The target was a Corynebacterium protein containing a methylated-DNA-[protein]-cysteine S-methyltransferase DNA binding domain.

Target sequence: MEGVPPRSEKAKANVERVQALVQSIPPGNVTTYGEIGKATGVGARYVGWVMRVHGADLPWWRVLRADGSPHDPERVWPRWEDEGIGRLASGKADMRAHGLDARDLRALVGRKED

Starting binder sequence: MEERARELYERYKEEFMPGDGDPEEEYRIFEHILRNSELAERLLEKALEFAAAKEAGDYDAAEDALAEILNIFDEAEEELEAEQ

Modelled complex:
């Protein structure tokens, strides 16, 4: 067992939780690596890695740095325009209008609480 | 063993620091890791795996090790905030 470097079931589950949460972000909203991390129980650095390695099929333009800046503005800005995501003069997202925090994100996946 | 971890950190610190992190803060977290024997042993193990994979050109192995290294830094940062 220890002779096989297992990508453990725990590690796979962490990646899948992050992916599922990112997929749940509605058009017109954005969030940050840190808020996703809080909502999924992993760290912001880990979320960034997931987005870099497994993010091609995810709405990556909705996941931003803490200050609202996109990692690839040329590719991100047209997607924001399509979804009505407001862009500040700095090129960053208007996080006050569009941002979701960890509590918002948990509500998206835990819709059974009343 | 500490010297080995410092050598690997200096060599790869840009890969261990995601995005626009503050190098001084990342170093403080690294020093905290070295003071926690469980974290230090995990970090050294994964840093060695990362270095070996990089030298072998084994992209998948290098990324697996990096993911664990990043988890260790995230854990250490949470510990530091809770303790310090």
């Amino acid at each position: 067992m220890e002779g096989v470097p297992p990508r453990s079931e725990k590690a796979k589950a962490n990646v899948e939780r992050v992916q599922a949460l990112v997929q749940s972000i509605p058009p017109g909203n954005v969030t940050t690596y840190g808020e996703i991390g809080k909502a999924t129980g992993v760290g912001a650095r880990y979320v960034g890695w997931v987005m870099r390695v497994h993010g091609a099929d995810l709405p990556w333009w909705r996941v931003l740095r803490a200050d609202g800046s996109p990692h690839d503005p040329e590719r991100v800005w047209p997607r924001w325009e399509d979804e009505g995501i407001g862009r500040l003069a700095s090129g960053k997202a208007d996080m006050r209008a569009h941002g979701l925090d960890a509590r918002d994100l948990r509500a998206l996946v835990g819709r059974k609480e009343d | 063993m500490e010297e080995r971890a410092r050598e690997l950190y200096e060599r790869y610190k840009e890969e261990f620091m995601p995005g626009d992190g503050d190098p001084e803060e990342e170093y403080r977290i690294f020093e905290h890791i070295l003071r926690n024997s469980e974290l230090a042993e995990r970090l050294l193990e994964k840093a060695l795996e990362f270095a070996a994979a990089k030298e072998a050109g084994d992209y998948d192995a290098a990324e697996d090790a990096l993911a664990e290294i990043l988890n260790i830094f995230d854990e250490a940062e949470e510990e530091l905030e809770a303790e310090q």

Every structure and binding outcome described here came from calculation, not from experiment.

The first design combined E63V, A67Y and F73Y in the binder's fourth helix and was predicted to bind about as well as the starting sequence. Position 63 exchanged a backbone hydrogen bond to target W49 for packing against that residue. The larger Y67 left W49 for target N14, V42 and Y46, while Y73 stayed against target R45. The binder shifted, bringing its D60 against target S8. With no net benefit, the starting sequence remained the parent.

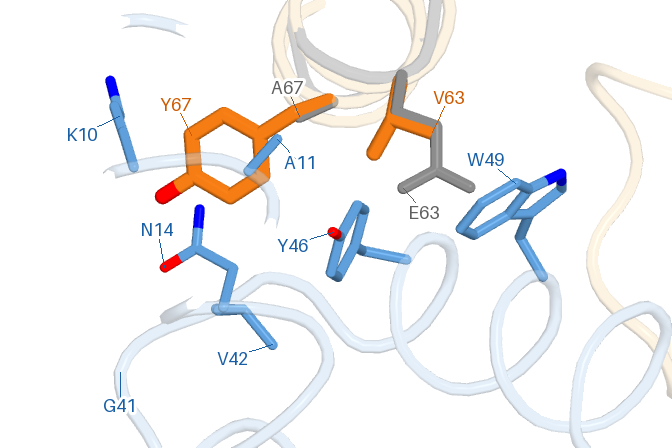
A67Y and E63V near target A11, N14, V42, Y46 and W49, with the old binder laid onto the new pose, old side chains in gray, new ones in orange and target residues in blue. Throughout, dashed lines are the polar contacts of just the one model drawn; the text follows the consensus of the predictions, so the two can differ.

E63Q with L70M was predicted to bind worse. In the parent sequence, E63 made its hydrogen bond to target W49, and L70 lay against target R45 and W49. The new design could not be placed reliably on the target, so the fate of those contacts was unknown. Both mutations were dropped.

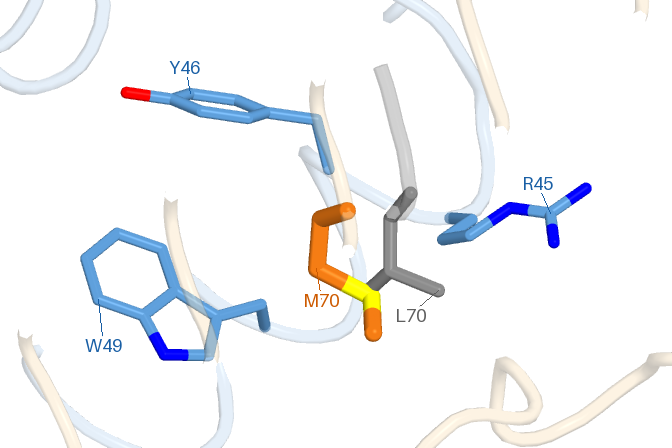
L70M beside target R45, Y46 and W49.

The calculation disfavored D64M with E77K. Binder D64 had no consistent partner, but E77 had formed a salt bridge with target R45. A lysine there would face a like charge, a plausible cause of the decline, although the modelled complex was too uncertain to confirm it.

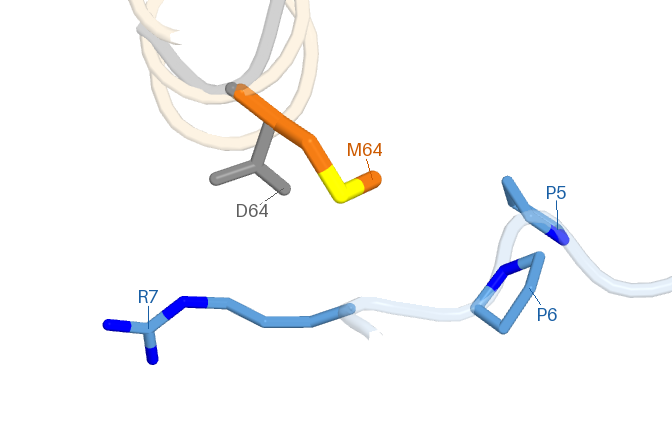
D64M near target P5, P6 and R7, with the variant laid onto the earlier pose.

E26T, F73M and E77D were predicted to be tolerated together. The shorter acid D77 kept its salt bridge to target R45, whereas T26 lost the one E26 had made and M73 only grazed the arginine. As the binder shifted, its P18 gained packing on target G48 and W49, and its A67 left W49. Gains and losses may have cancelled, and the parent sequence was kept.

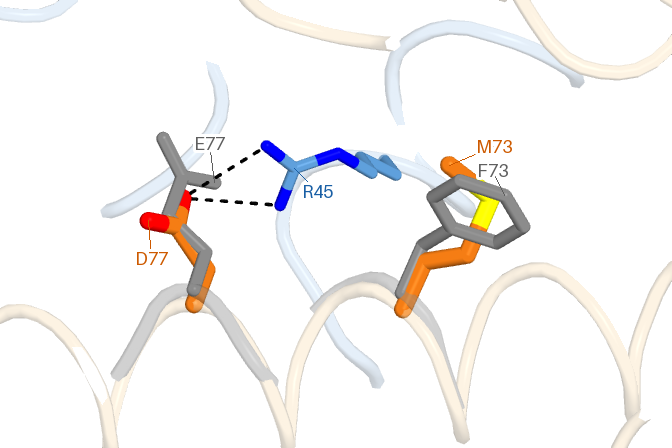
E77D and F73M around target R45, with the old binder laid onto the new pose.

Predicted affinity was higher with M17D and E63V. In the binder's loop, M17 had made no lasting contact, but D17 formed a salt bridge and a backbone hydrogen bond with target R52. V63 replaced the glutamate's hydrogen bond with nonpolar packing on target A11 and W49, and binder A67 left W49 as the pose shifted. E63V had already appeared in a neutral design, so the new charge pair was the likelier source of the gain, though neither mutation was tested alone. This design became the parent sequence.

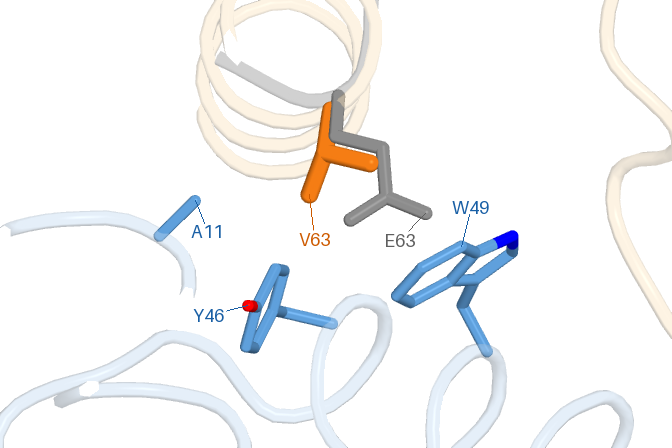
E63V near target A11, Y46 and W49, with the old binder laid onto the new pose.

The combination D20K, V63I and N71Y was predicted to be severely damaging. In the parent, D20 rested on target H71, V63 packed on target A11 and W49, and N71 just brushed target G43. No dependable binding pose emerged afterward. Reversing a charge near an arginine-rich surface could have been responsible, but so could the added bulk at positions 63 and 71.

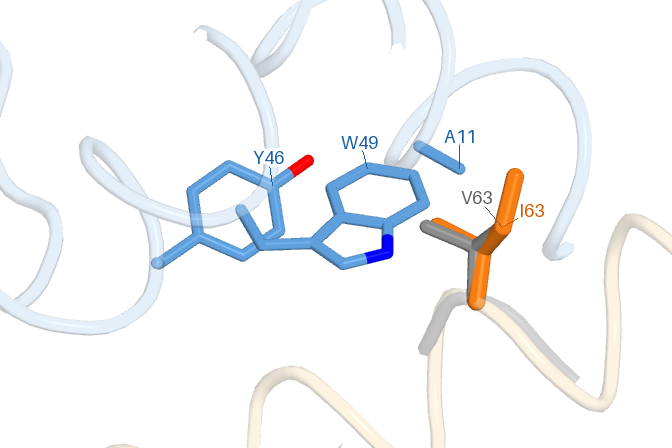
V63I near target A11, Y46 and W49, with the variant laid onto the earlier pose.

P18W, D64I and L70F were together predicted to stabilize the complex. P18 had only skimmed target R52, whereas W18 packed on target Y33, R45 and G48 and made a backbone-to-backbone hydrogen bond with W49. L70 had contacted only R45, but F70 also reached target Y46 and W49, as suits a broad ring meeting an aromatic patch. Binder D20 also gained contact with target R65.

There were losses too. I64 gave up the aspartate's packing on target R7 and A11, binder V63 left A11, and binder D17 lost its salt bridge. The added aromatic packing presumably outweighed these, and all three mutations were carried forward.

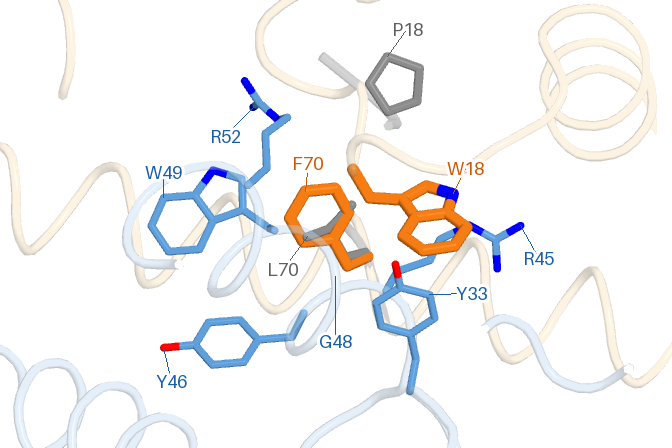
L70F and P18W among target Y33, R45, Y46, G48, W49 and R52.

The next design, W18P with G21F, was favored by the calculation. The restored proline covered less of the target than tryptophan had, but it kept both the packing on target R45 and the backbone hydrogen bond to W49. G21 had offered no steady contact, whereas F21 packed on target Y33, A44 and R45. Binder D17 recovered its salt bridge to target R52, and binder E14 gained a backbone hydrogen bond to the same residue. A ring at position 21 apparently covered Y33 and R45 while leaving the loop better placed to engage R52. This design became the new parent sequence.

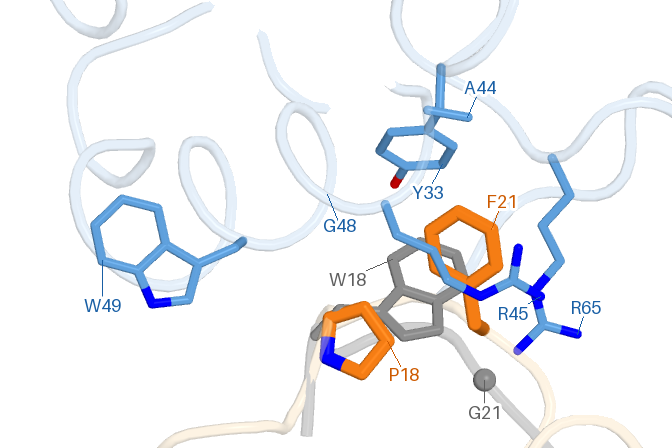
W18P and G21F near target Y33, A44, R45, G48, W49 and R65.

Predicted affinity was essentially unchanged by E14D, I29L and E77H. D14 preserved the backbone hydrogen bond to target R52, and L29, like the isoleucine before it, lay at the fringe of target R45. H77 lost the salt bridge to R45, which suggested that this pairing was dispensable, perhaps because binder E26 and D74 also served that arginine. The parent was retained.

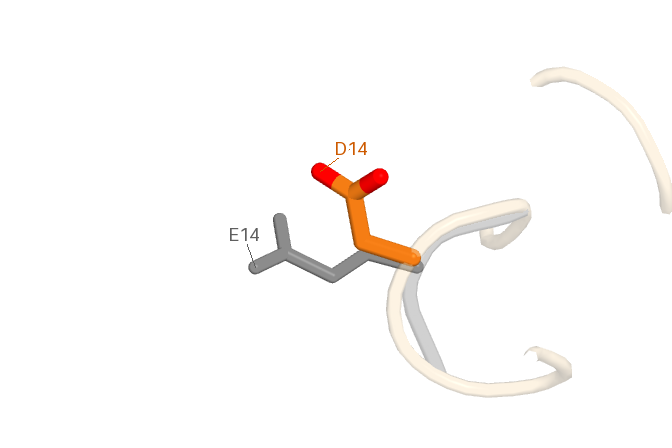
E14D in the binder, with no target residue close enough to be drawn.

Y59I with I64D was predicted to be tolerated. Neither tyrosine nor isoleucine at position 59 held a contact with the target, and the restored D64 came only marginally against target R7 and A11. Both positions seemed peripheral, making D64I an unlikely source of the earlier gain. Neither change was adopted.

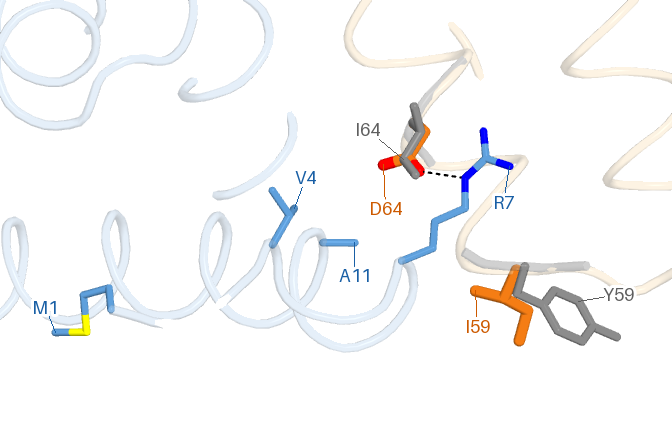
I64D and Y59I, with target M1, V4, R7 and A11.

A design carrying P18K, F21I and Y59V was predicted to bind far worse. It altered the proline that packed on target R45 and hydrogen-bonded through its backbone to W49, the ring that covered target Y33, A44 and R45, and a tyrosine outside the interface. The resulting complex was too uncertain to read. Placing lysine near target arginines and removing the ring were both plausible causes.

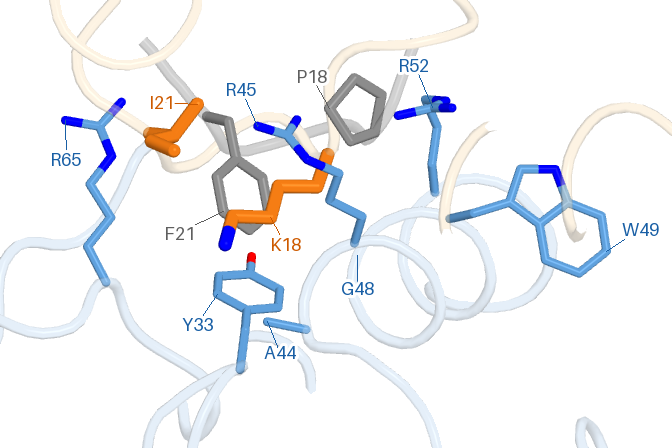
P18K and F21I near target Y33, A44, R45, W49, R52 and R65.

Predicted affinity was much lower with P18I, D20Q and Y59E. I18 packed more widely than proline, on target R45, G48, W49 and R52, but lost the backbone hydrogen bond to W49. Q20 kept the aspartate's hydrogen bonds to target Y33 and R65 but not its salt bridge to R65, and position 59 still had no partner. Binder G19 gained a backbone hydrogen bond to target H71, while binder D17 lost all contact with R52. The extra packing apparently could not replace the loop's lost polar interactions.

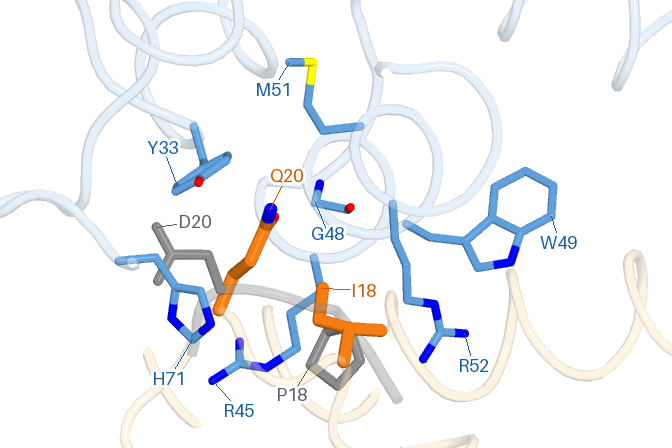
D20Q and P18I near target Y33, R45, G48, W49, R52 and H71.

D17M, D20Q and A67R were strongly disfavored by the calculation. M17 disengaged from target R52, and Q20 lost the salt bridge to target R65 and the hydrogen bond to Y33. R67 packed on target Y46, as alanine had. Binder P18 also lost its backbone bond to target W49, and binder E26 its packing on R45. Removing two acids while adding a base was probably a poor match for this positively charged site.

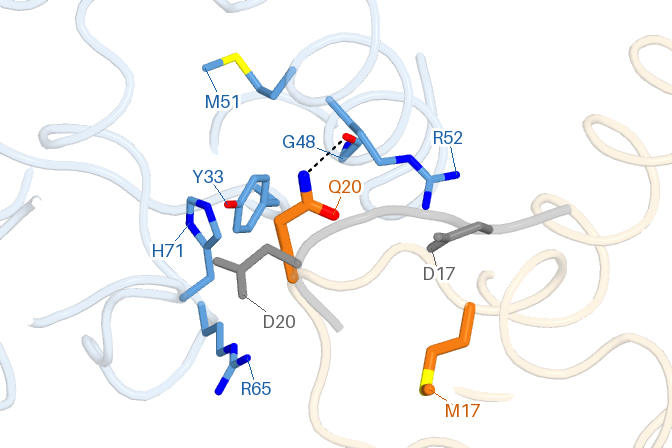
D20Q and D17M near target Y33, G48, M51, R52, R65 and H71.

Together, D22E, Y59N and L66I were predicted to destabilize the complex. The longer E22 formed a salt bridge with target R65, which D22 had scarcely reached. I66 packed on target W49 as leucine had, and position 59 remained away from the target. These contacts did not explain the decline, and the design was set aside despite its added salt bridge.

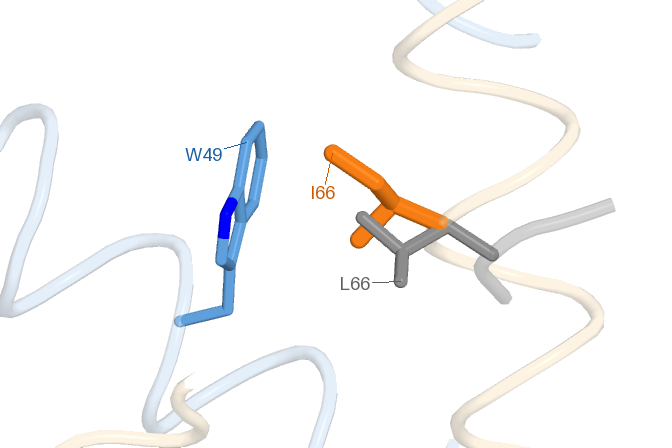
L66I beside target W49.

F70Y with F73A was predicted to be very damaging. Y70 still lay against target R45, Y46 and W49, and A73 still touched R45, but binder E14 and D20 lost their backbone hydrogen bonds to target R52 and R65, respectively. Tyrosine and methionine had appeared at position 73 in neutral designs, so alanine may have been too small. Alternatively, the hydroxyl of Y70 may have fitted poorly in the aromatic patch.

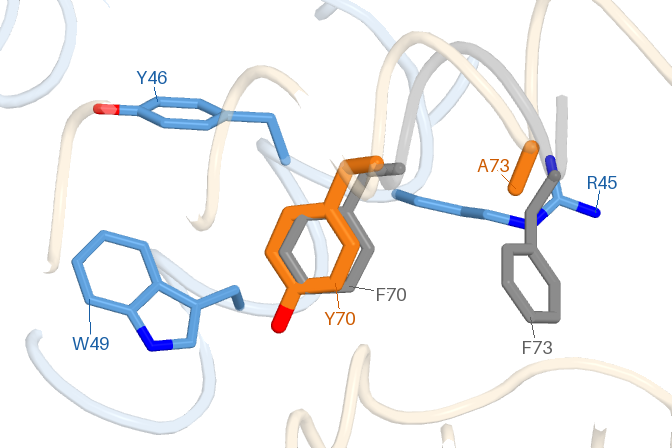
F70Y and F73A against target R45, Y46 and W49.

The mutations G19P, D20Q and F70L gave a much lower predicted affinity. P19 packed on target R52, which glycine had only approached, while binder D17 lost its contacts there, possibly because proline constrained the loop. Q20 gained a hydrogen bond to the backbone of target G48 but lost both the one to Y33 and the salt bridge to R65. L70 retained only target R45, giving up the contacts with Y46 and W49 that phenylalanine had supplied.

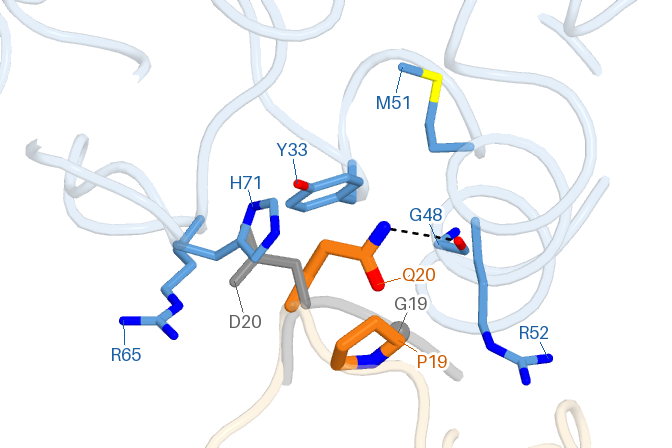
D20Q and G19P near target Y33, G48, M51, R52, R65 and H71.

D17M with Y59E was predicted to destabilize the complex greatly. M17 kept a backbone hydrogen bond to target R52 but lost the salt bridge and packing. Other contacts disappeared as well: binder P18 lost its backbone bond to target W49, F21 left target A44, and F70 left target Y46. Since position 59 touched the target neither before nor after, the simplest inference was that D17 helped anchor the loop, though an indirect effect of E59 could not be excluded.

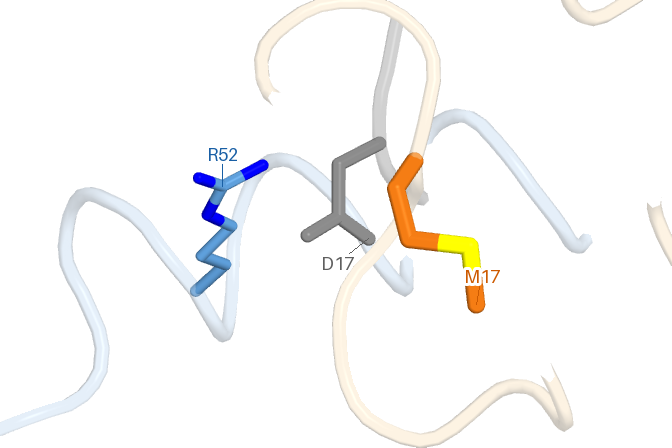
D17M beside target R52.

L66A with F70D was predicted to bind much worse. Both original side chains had packed on target W49, with F70 also covering R45 and Y46, and the new design had no reliable pose. Shrinking one and charging the other probably removed the nonpolar surface that this patch needed, even with an arginine nearby.

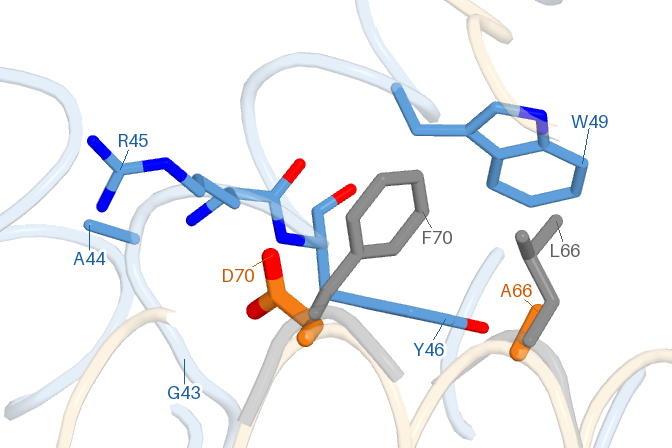
F70D and L66A near target G43, A44, R45, Y46 and W49, with the variant laid onto the earlier pose.

The best design overall was therefore the parent sequence established by W18P and G21F. It differed from the start by M17D, G21F, E63V, D64I and L70F, had a confidently modelled interface, and was predicted to bind far better than the starting binder.

Final binder sequence: MEERARELYERYKEEFDPGDFDPEEEYRIFEHILRNSELAERLLEKALEFAAAKEAGDYDAAVIALAEIFNIFDEAEEELEAEQ

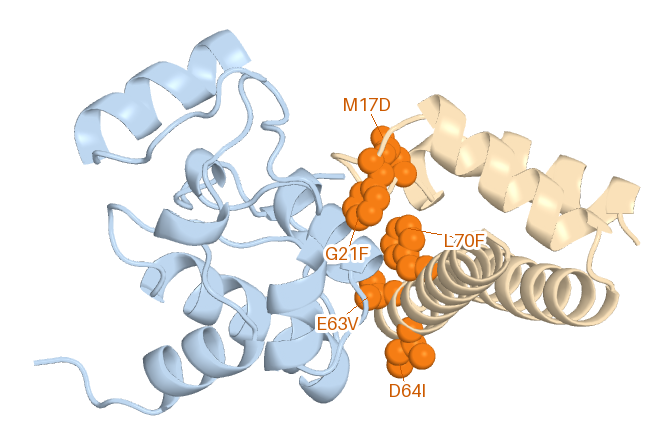
The whole final complex, with the target in pale blue, the binder in pale orange and the side chains that differ from the start as orange spheres.

The predictions favored a binder that met this target's arginines with acids and its aromatic residues with nonpolar surface. In the binder's loop, that meant aspartate at 17 for target R52, aspartate at 20 for target R65 and Y33, and phenylalanine at 21 against target Y33, A44 and R45. Proline at 18 suited this arrangement, with its backbone bonded to target W49. In the fourth helix, the favored pattern was phenylalanine at 70 across target R45, Y46 and W49, supported by V63 and L66 on W49 and a sizeable side chain at 73. Binder E26, D74 and E77 paired with target R45, although E26 and E77 were each replaced in a neutral design and D74 was never varied. Positions 59 and 64 appeared to contribute little directly.

Because mutations always came in groups, these individual roles remained inferences. The calculation disfavored designs that neutralized D17 or D20, brought positive charge toward the target's arginines, put proline at 19, or replaced the phenylalanine at 21 or 70.